# Shaping a nanobody against a Burkholderia barstar family protein

A lysine sits in a loop of our target, a barstar family protein from Burkholderia. It offers a binder two kinds of chemistry: a hydrocarbon stem to lean against and a positively charged tip to pair with. The starting nanobody uses both, while also reaching a nearby helix and strand.

Target sequence: MTKVFVDTTKIADWPSFHRVFSQIFGFPAFYGNNMAALVDCLSYLDEPEAAMTSLHVKPGETLAIQLGAVVSFRRRCPELFVTCPQQTGPVRT

Starting nanobody: QVQLQESGGGLVQPGGSLRLSCAASGSTKSLDVFGWYRQDPGKGRELVALIFKDGITIYAGSVKGRFTISRDNAKNTVYLEMSSLKPEDTAVYYCNAEELTSSENQNQFWGQGTQVTVSS

A model of the two together, with the target as the first chain:
């Protein structure tokens, strides 16, 4: 299982959330900065040729997203925390 | 690799203004976010402001509307314009820079700190 670390001390609102995620995963420049775009880009993690991410997993592999400083992040940003993905799996949308 | 050098601290009266500078040198192209933190004696470092390379900014609530963070990419320098200073703003101010990666071992860099004292 591949693990990805997200430094949530650099997240305080939706713009910074999408900036951090787009940088960590290497989303393309046309990334829409919304949750539908996030889910769409993450659905290509096992498809490097699609060029939707710079980070990749093997087909069928689960990705674990580890949130740094999670207790503080949940307190500071409860809406962002509830919405934040913590795992992706082989199921495609 | 990356060196950060703060300047511009000093003694100022309440209501006064200061401009802090943080000059970055070394392998700076990979840095994704710069920030200013401050520290009271015996306490941990507190976030003051962040600026991302695309210009997104974040401010601590206690400084919002009084402080402005900005970046001059040509000079690899980050600024903190501080106005309407209060005695509670007295602290050592640290510049921070980070390369955002997927690894738990994040590449963060700190300056040496510059003292700001607000007192009559």
């Amino acid at each position: 299982m591949t693990k990805v670390f997200v430094d949530t001390t650099k997240i305080a609102d939706w713009p910074s959330f999408h900036r951090v995620f787009s940088q960590i995963f290497g989303f393309p420049a046309f990334y829409g900065n919304n949750m539908a775009a996030l889910v769409d880009c993450l659905s290509y993690l096992d498809e490097p040729e699609a060029a939707m991410t710079s980070l990749h997993v093997k087909p069928g592999e689960t990705l674990a997203i580890q949130l740094g400083a999670v207790v503080s992040f949940r307190r500071r940003c409860p809406e962002l925390f509830v919405t934040c993905p913590q795992q992706t799996g082989p199921v495609r949308t | 690799q990356v060196q950060l050098q703060e300047s511009g601290g000093g003694l100022v009266q309440p209501g006064g203004s200061l401009r802090l500078s943080c000059a970055a040198s070394g392998s700076t192209k990979s840095l994704d976010v710069f920030g200013w933190y401050r520290q009271d004696p015996g306490k941990g470092r507190e976030l003051v402001a962040l600026i991302f390379k695309d210009g997104i900014t974040i401010y601590a609530g206690s400084v919002k509307g009084r402080f402005t963070i900005s970046r001059d990419n040509a000079k690899n320098t980050v600024y903190l314009e501080m106005s309407s200073l209060k005695p509670e703003d007295t602290a050592v101010y640290y510049c921070n820079a980070e390369e955002l990666t997927s690894s738990e071992n994040q590449n963060q860099f700190w300056g040496q700190g510059t003292q700001v004292t607000v007192s009559s």

That lysine is the target's K10. Residues are numbered sequentially along each chain, without an antibody numbering scheme, and CDR1, CDR2 and CDR3 are the nanobody's binding loops. Every structure and every change in binding described here is a computed prediction, not a measurement. Each design makes one substitution in the best nanobody so far, which we call the incumbent.

Design 1. After D54S, the binder is predicted to bind far more loosely. In the starting design, this CDR2 aspartate lies against R19 on the target's helix and forms a salt bridge with it. Serine is shorter and uncharged, and the variant cannot be placed reliably on the target. Losing the charge pair is the probable cause, and D54 stays.

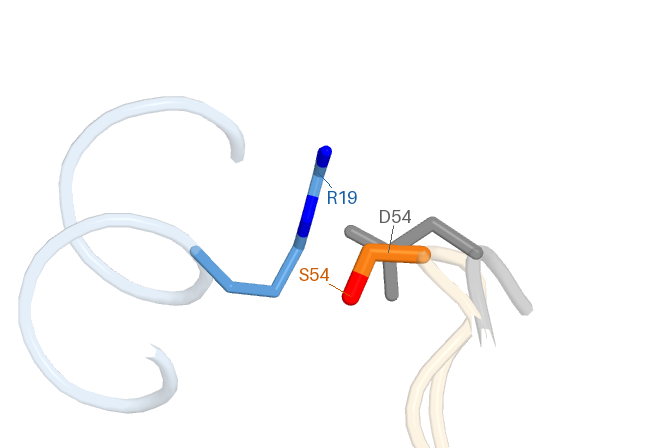
D54S is overlaid on the earlier design's pose, with the old side chain in gray, the new one in orange and the target's R19 in blue. Here and below, any dashes link polar atoms that lie close in one sampled model; the discussion ignores those that don't recur across predictions.

Design 2. Carrying V33L, the modelled complex appears more stable than the incumbent. Both side chains at this CDR1 position rest against the target's K10, but the longer leucine may cover its stem better. Elsewhere, the binder's I56 picks up the target's S16 and R19, while F52 leaves S16, and K10 loses its hydrogen bond with the binder's Y37 and its packing with E98. The gain may reflect this whole rearrangement. V33L is carried forward.

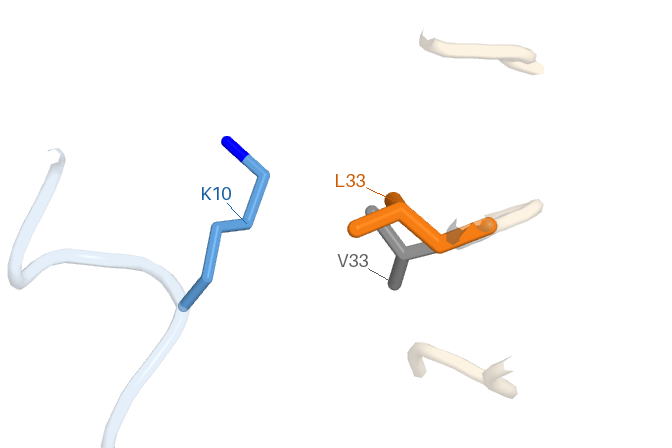
V33L is shown beside the target's K10.

Design 3. Introduced into the incumbent, L50R produces a large predicted loss in binding. L50, in CDR2, is another nonpolar neighbour of the target's K10. Arginine would bring extra length and a positive charge up against that lysine, which may be why no convincing complex emerges. The leucine is kept.

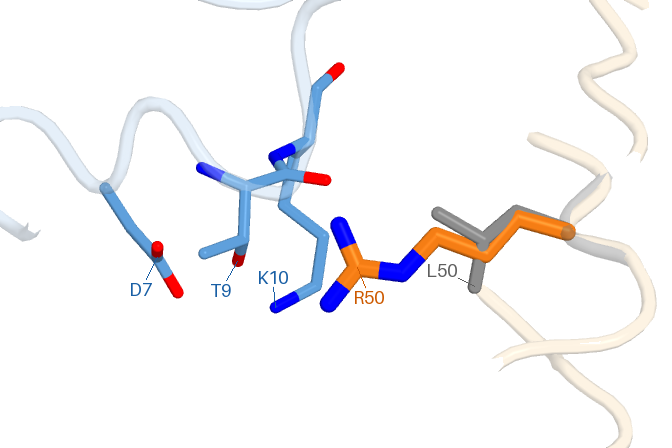
L50R is overlaid on the earlier pose, near the target's D7, T9 and K10.

Design 4. In this model, N96E appears to leave the binder no better or worse at binding the target. The CDR3 asparagine has no consistent contact with the target, and glutamate only grazes its K10, perhaps too lightly for the opposite charges to matter. The binder's F52 regains the target's S16, without any net benefit. The incumbent stands.

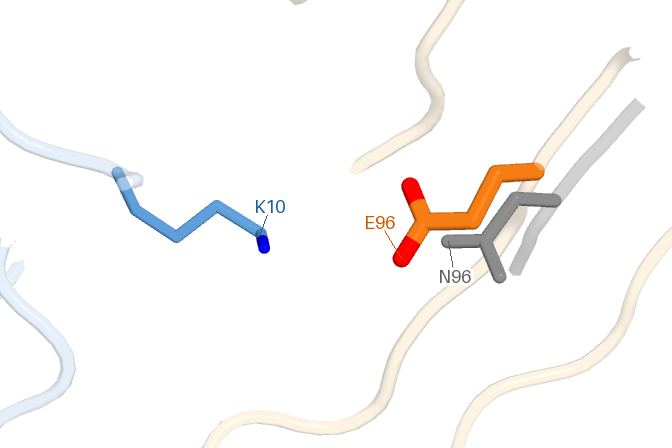
N96E is shown with the target's K10.

Design 5. Where F52L is made, predicted affinity drops sharply. The CDR2 phenylalanine lies across R19 and V20 on the target's helix, whereas the leucine variant finds no dependable binding position. Leucine is also hydrophobic, so the helix seems to need the breadth of the flat ring too. F52 remains.

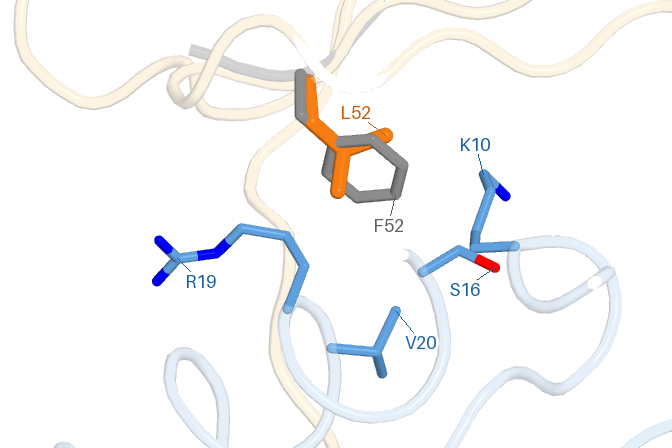
F52L is overlaid on the earlier pose, among the target's K10, S16, R19 and V20.

Design 6. In the Q106I variant, recognition of the target is predicted to be much poorer. This CDR3 glutamine only brushes F5 on the target's strand, yet with isoleucine the binding arrangement becomes uncertain. So light a contact does not explain so large an effect, though a side chain that branches near the backbone might reshape the loop. The substitution is dropped.

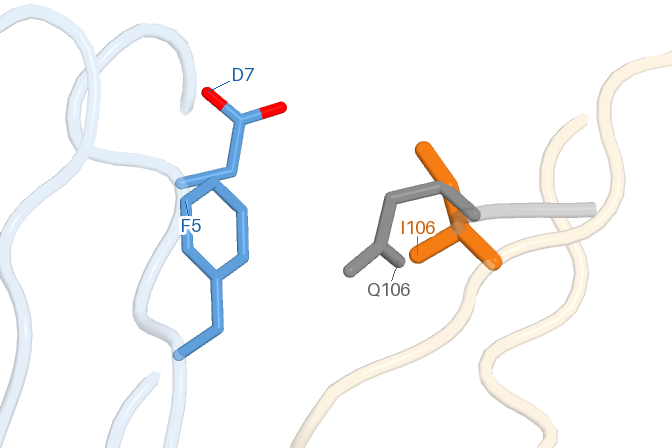
Q106I is overlaid on the earlier pose, next to the target's F5 and D7.

Design 7. After D32G, the binder is predicted to hold the target more loosely. The CDR1 aspartate sits against Q23 on the target's helix and hydrogen-bonds to it, while glycine makes no lasting contact. The binder's F52 and L100 gain contact with the target's S16 and V20 respectively, but apparently this does not compensate. D32 is retained.

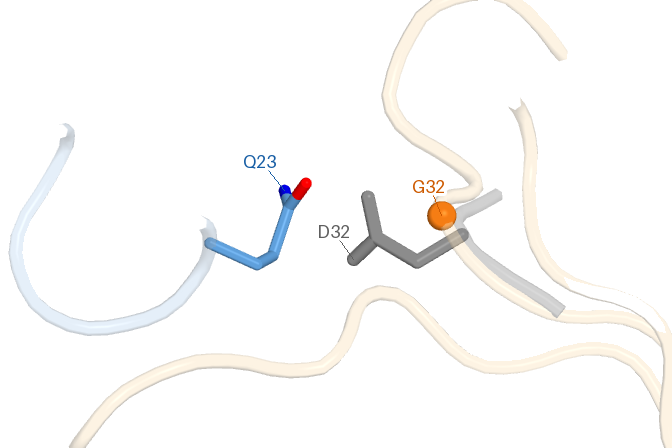
D32G is shown beside the target's Q23.

Design 8. Carrying I58G, the complex appears more stable than the incumbent in the prediction. The CDR2 isoleucine presses on the target's A12 and S16, whereas glycine merely skims those residues and D13. Some packing by the binder's D32 and I56 goes too. However, framework residue Y37 now settles against the target's K10 and hydrogen-bonds to both that lysine and the backbone of T9. Removing bulk may let the nanobody seat itself better on this loop. I58G joins V33L in the incumbent.

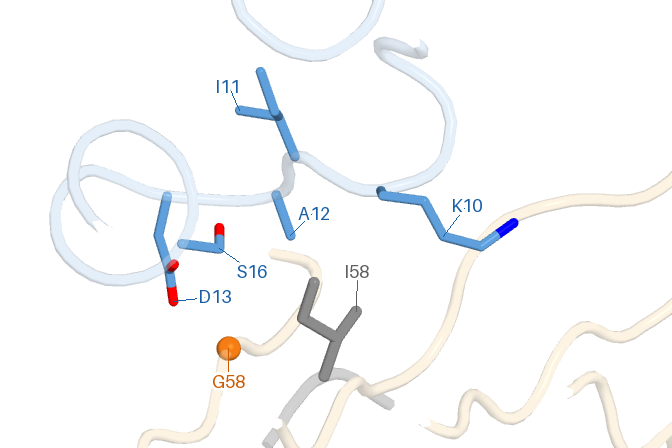
I58G is shown with the target's K10, I11, A12, D13 and S16.

Design 9. Introduced into this new incumbent, N96E produces a loss in computed binding. The binder's N96 now hydrogen-bonds to the target's K10, and glutamate turns that into a salt bridge. But the lysine loses its hydrogen bond with the binder's Q108 and its packing with Y37, and Q106 comes away from the target's F5. A substitution that is neutral when the position is idle, as in design 4, seems to become disruptive once a network has formed there. N96 stays.

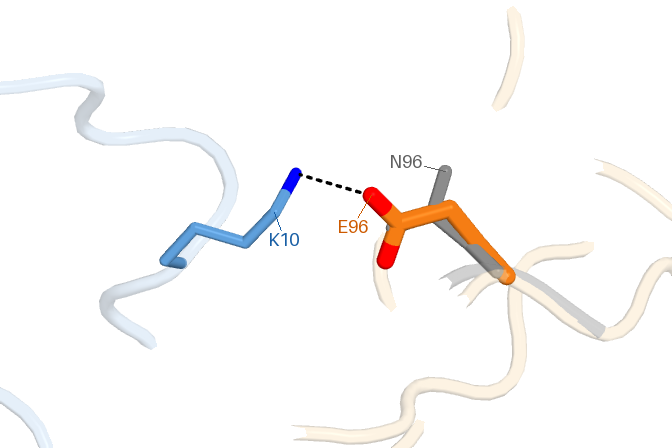
N96E is drawn next to the target's K10.

Design 10. In this model, S102R appears to leave the binder better at binding the target. The CDR3 serine makes a backbone-to-backbone hydrogen bond with the target's F5. Arginine keeps it and reaches further across the target, lying against V4 and L55 and hydrogen-bonding to S54 and the backbone of I24. No salt bridge appears, so length and hydrogen bonding probably account for the benefit. Meanwhile, the binder's L100 gives up the target's V20 and I24, and D32 packs against the target's Q23 again. S102R is carried forward.

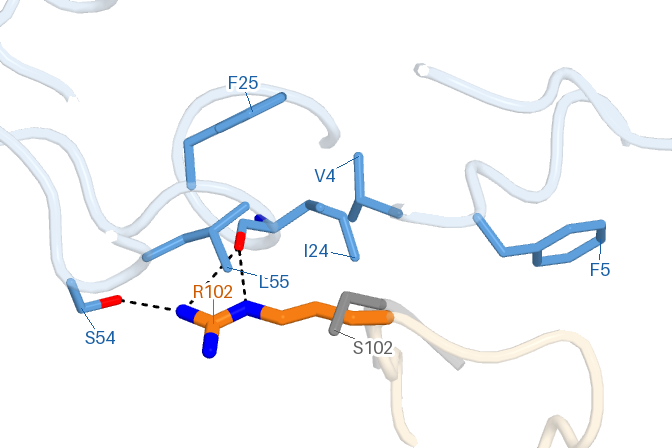
S102R is shown among the target's V4, F5, I24, F25, S54 and L55.

Design 11. Where Q106I is made in the updated incumbent, expected affinity falls steeply. The glutamine now rests on the target's F5 and D7, and replacing it again leaves no trustworthy model of the complex. The result is the same whether the original contact is light or firm, which suggests that this part of CDR3 needs a flexible, polar residue. Q106 is kept.

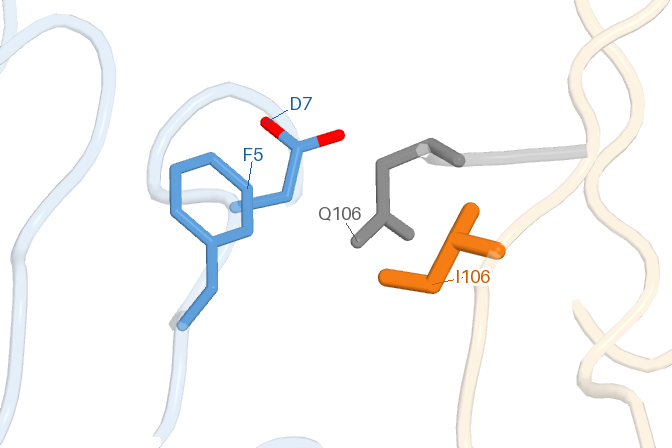
Q106I is superimposed on the earlier pose, with the target's F5 and D7.

Design 12. In the L50Q variant, predicted recognition of the target is far poorer. L50 nestles against the target's K10 and I11, and with glutamine the nanobody has no clear placement. Glutamine is neutral, so charge repulsion cannot explain both this result and L50R. The simpler inference is that this spot needs a compact, nonpolar side chain. The incumbent is unchanged.

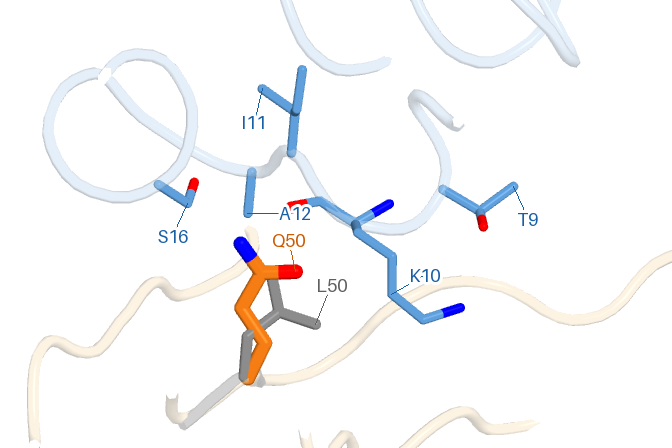
L50Q is overlaid on the earlier pose, near the target's T9, K10, I11, A12 and S16.

Design 13. After S103T, the binder is expected to bind about as well as before. At this CDR3 position, serine and threonine alike make only glancing contact with the target's F5, so the added methyl group seems to have little to do. A new hydrogen bond from the binder's E104 to the target's Q66 brings no evident advantage, and the serine stays.

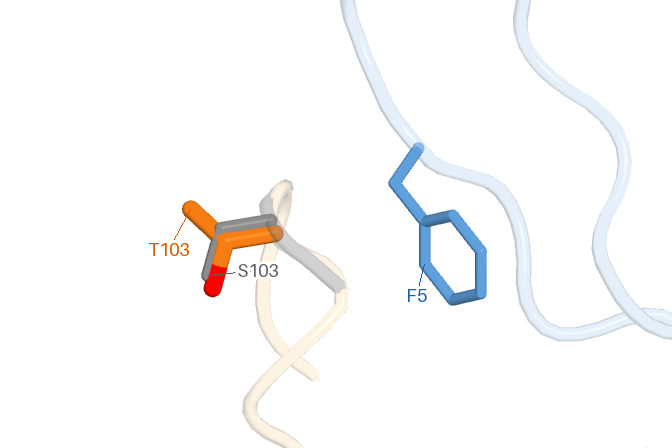
S103T is shown beside the target's F5.

Design 14. Carrying S103G, the modelled complex appears far less stable than the incumbent. No reliable arrangement is found, which the serine's faint contact with the target's F5 cannot explain. Since threonine is tolerated, glycine's extra backbone freedom may be the problem, loosening the loop right beside the binder's R102. The substitution is set aside.

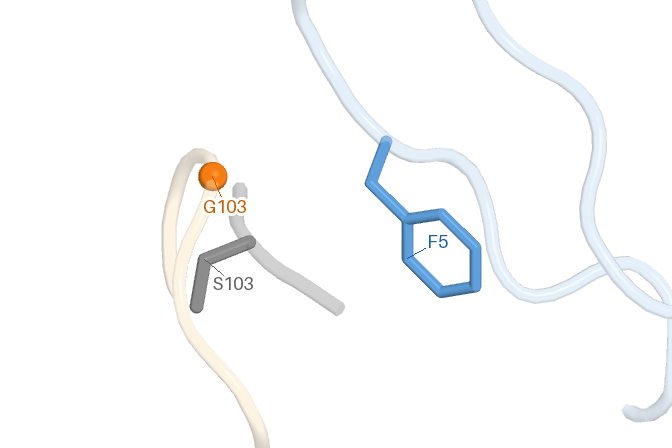
S103G is overlaid on the earlier pose, next to the target's F5.

Design 15. Introduced into the incumbent, F52H produces a large loss in predicted binding. The phenylalanine spans the target's S16, R19 and V20. Histidine keeps a flat ring, but a smaller and more polar one, and the variant does not dock convincingly. Together with F52L, this suggests that the helix wants a side chain that is both broad and hydrophobic. F52 is retained.

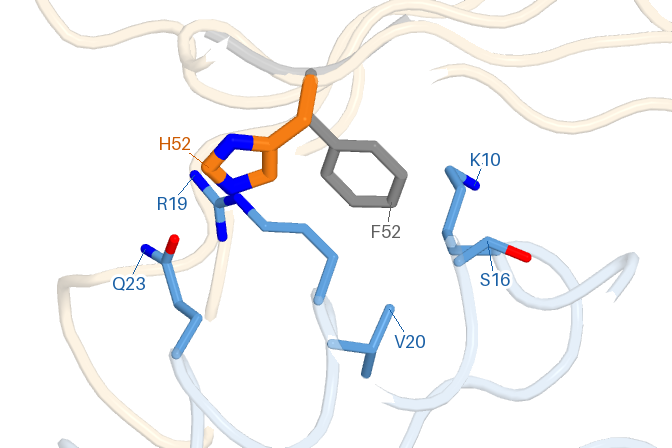
F52H is overlaid on the earlier pose, among the target's K10, S16, R19, V20 and Q23.

Design 16. In this model, L33A appears to leave the binder much worse at binding the target. Leucine lies against the target's K10, while the alanine variant has no well-defined bound position. Alanine, valine and leucine thus fare progressively better here, consistent with a need for enough nonpolar reach to meet the lysine's stem. L33 stays.

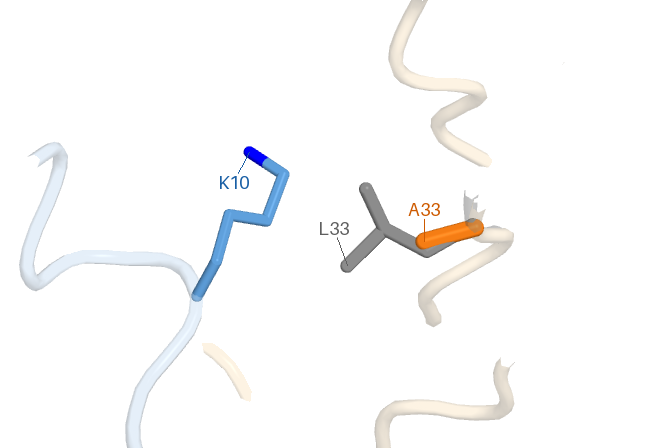
L33A is overlaid on the earlier pose, beside the target's K10.

Design 17. Where E98W is made, computed affinity plunges. This CDR3 glutamate lies against the target's K10 and forms a salt bridge with it, although it also sits near the like charge of the target's D7. Tryptophan would remove that repulsion, but it also removes the salt bridge and adds a bulky ring. Either the lost pairing or crowding could explain why no credible complex forms. E98 is kept.

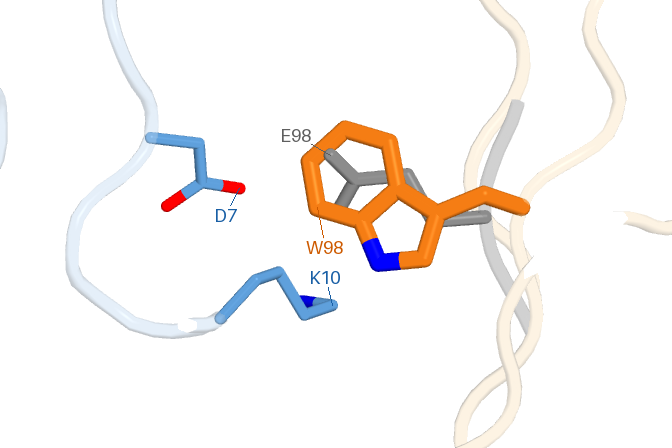
E98W is overlaid on the earlier pose, with the target's D7 and K10.

The best nanobody overall is design 10, which combines V33L, I58G and S102R. It is predicted to bind far better than the starting design, and its interface is modelled with confidence.

Final nanobody: QVQLQESGGGLVQPGGSLRLSCAASGSTKSLDLFGWYRQDPGKGRELVALIFKDGITGYAGSVKGRFTISRDNAKNTVYLEMSSLKPEDTAVYYCNAEELTRSENQNQFWGQGTQVTVSS

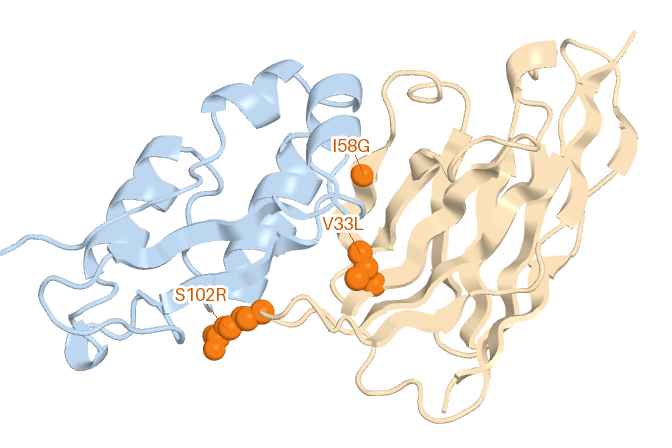
The whole final complex is shown with the target in pale blue, the binder in pale orange and the side chains that differ from the start as orange spheres.

What does this target want from a binder? Above all, the predictions favor a well-fitted pocket for its K10. The binder's L33 and L50 supply nonpolar walls, E98 supplies the opposite charge, and Y37, N96 and Q108 supply hydrogen bonds. Glycine is preferred to isoleucine at binder position 58, perhaps because it lets that pocket close.

On the target's helix, they favor a broad hydrophobic ring at binder position 52, an aspartate at 54 to pair with the target's R19, and a hydrogen-bonding side chain at 32 for the target's Q23. Along the target's strand, they favor a long arginine at binder position 102, serine or threonine at 103, and glutamine at 106.

The predictions argue against polar residues at binder position 50, smaller side chains at 33 or 52, and giving up the acids at 32, 54 or 98. They also discourage a further acid at 96 once the lysine is well surrounded. Finally, they disfavor glycine at 103 and isoleucine at 106, a reminder that a residue with little direct contact is not necessarily free to change.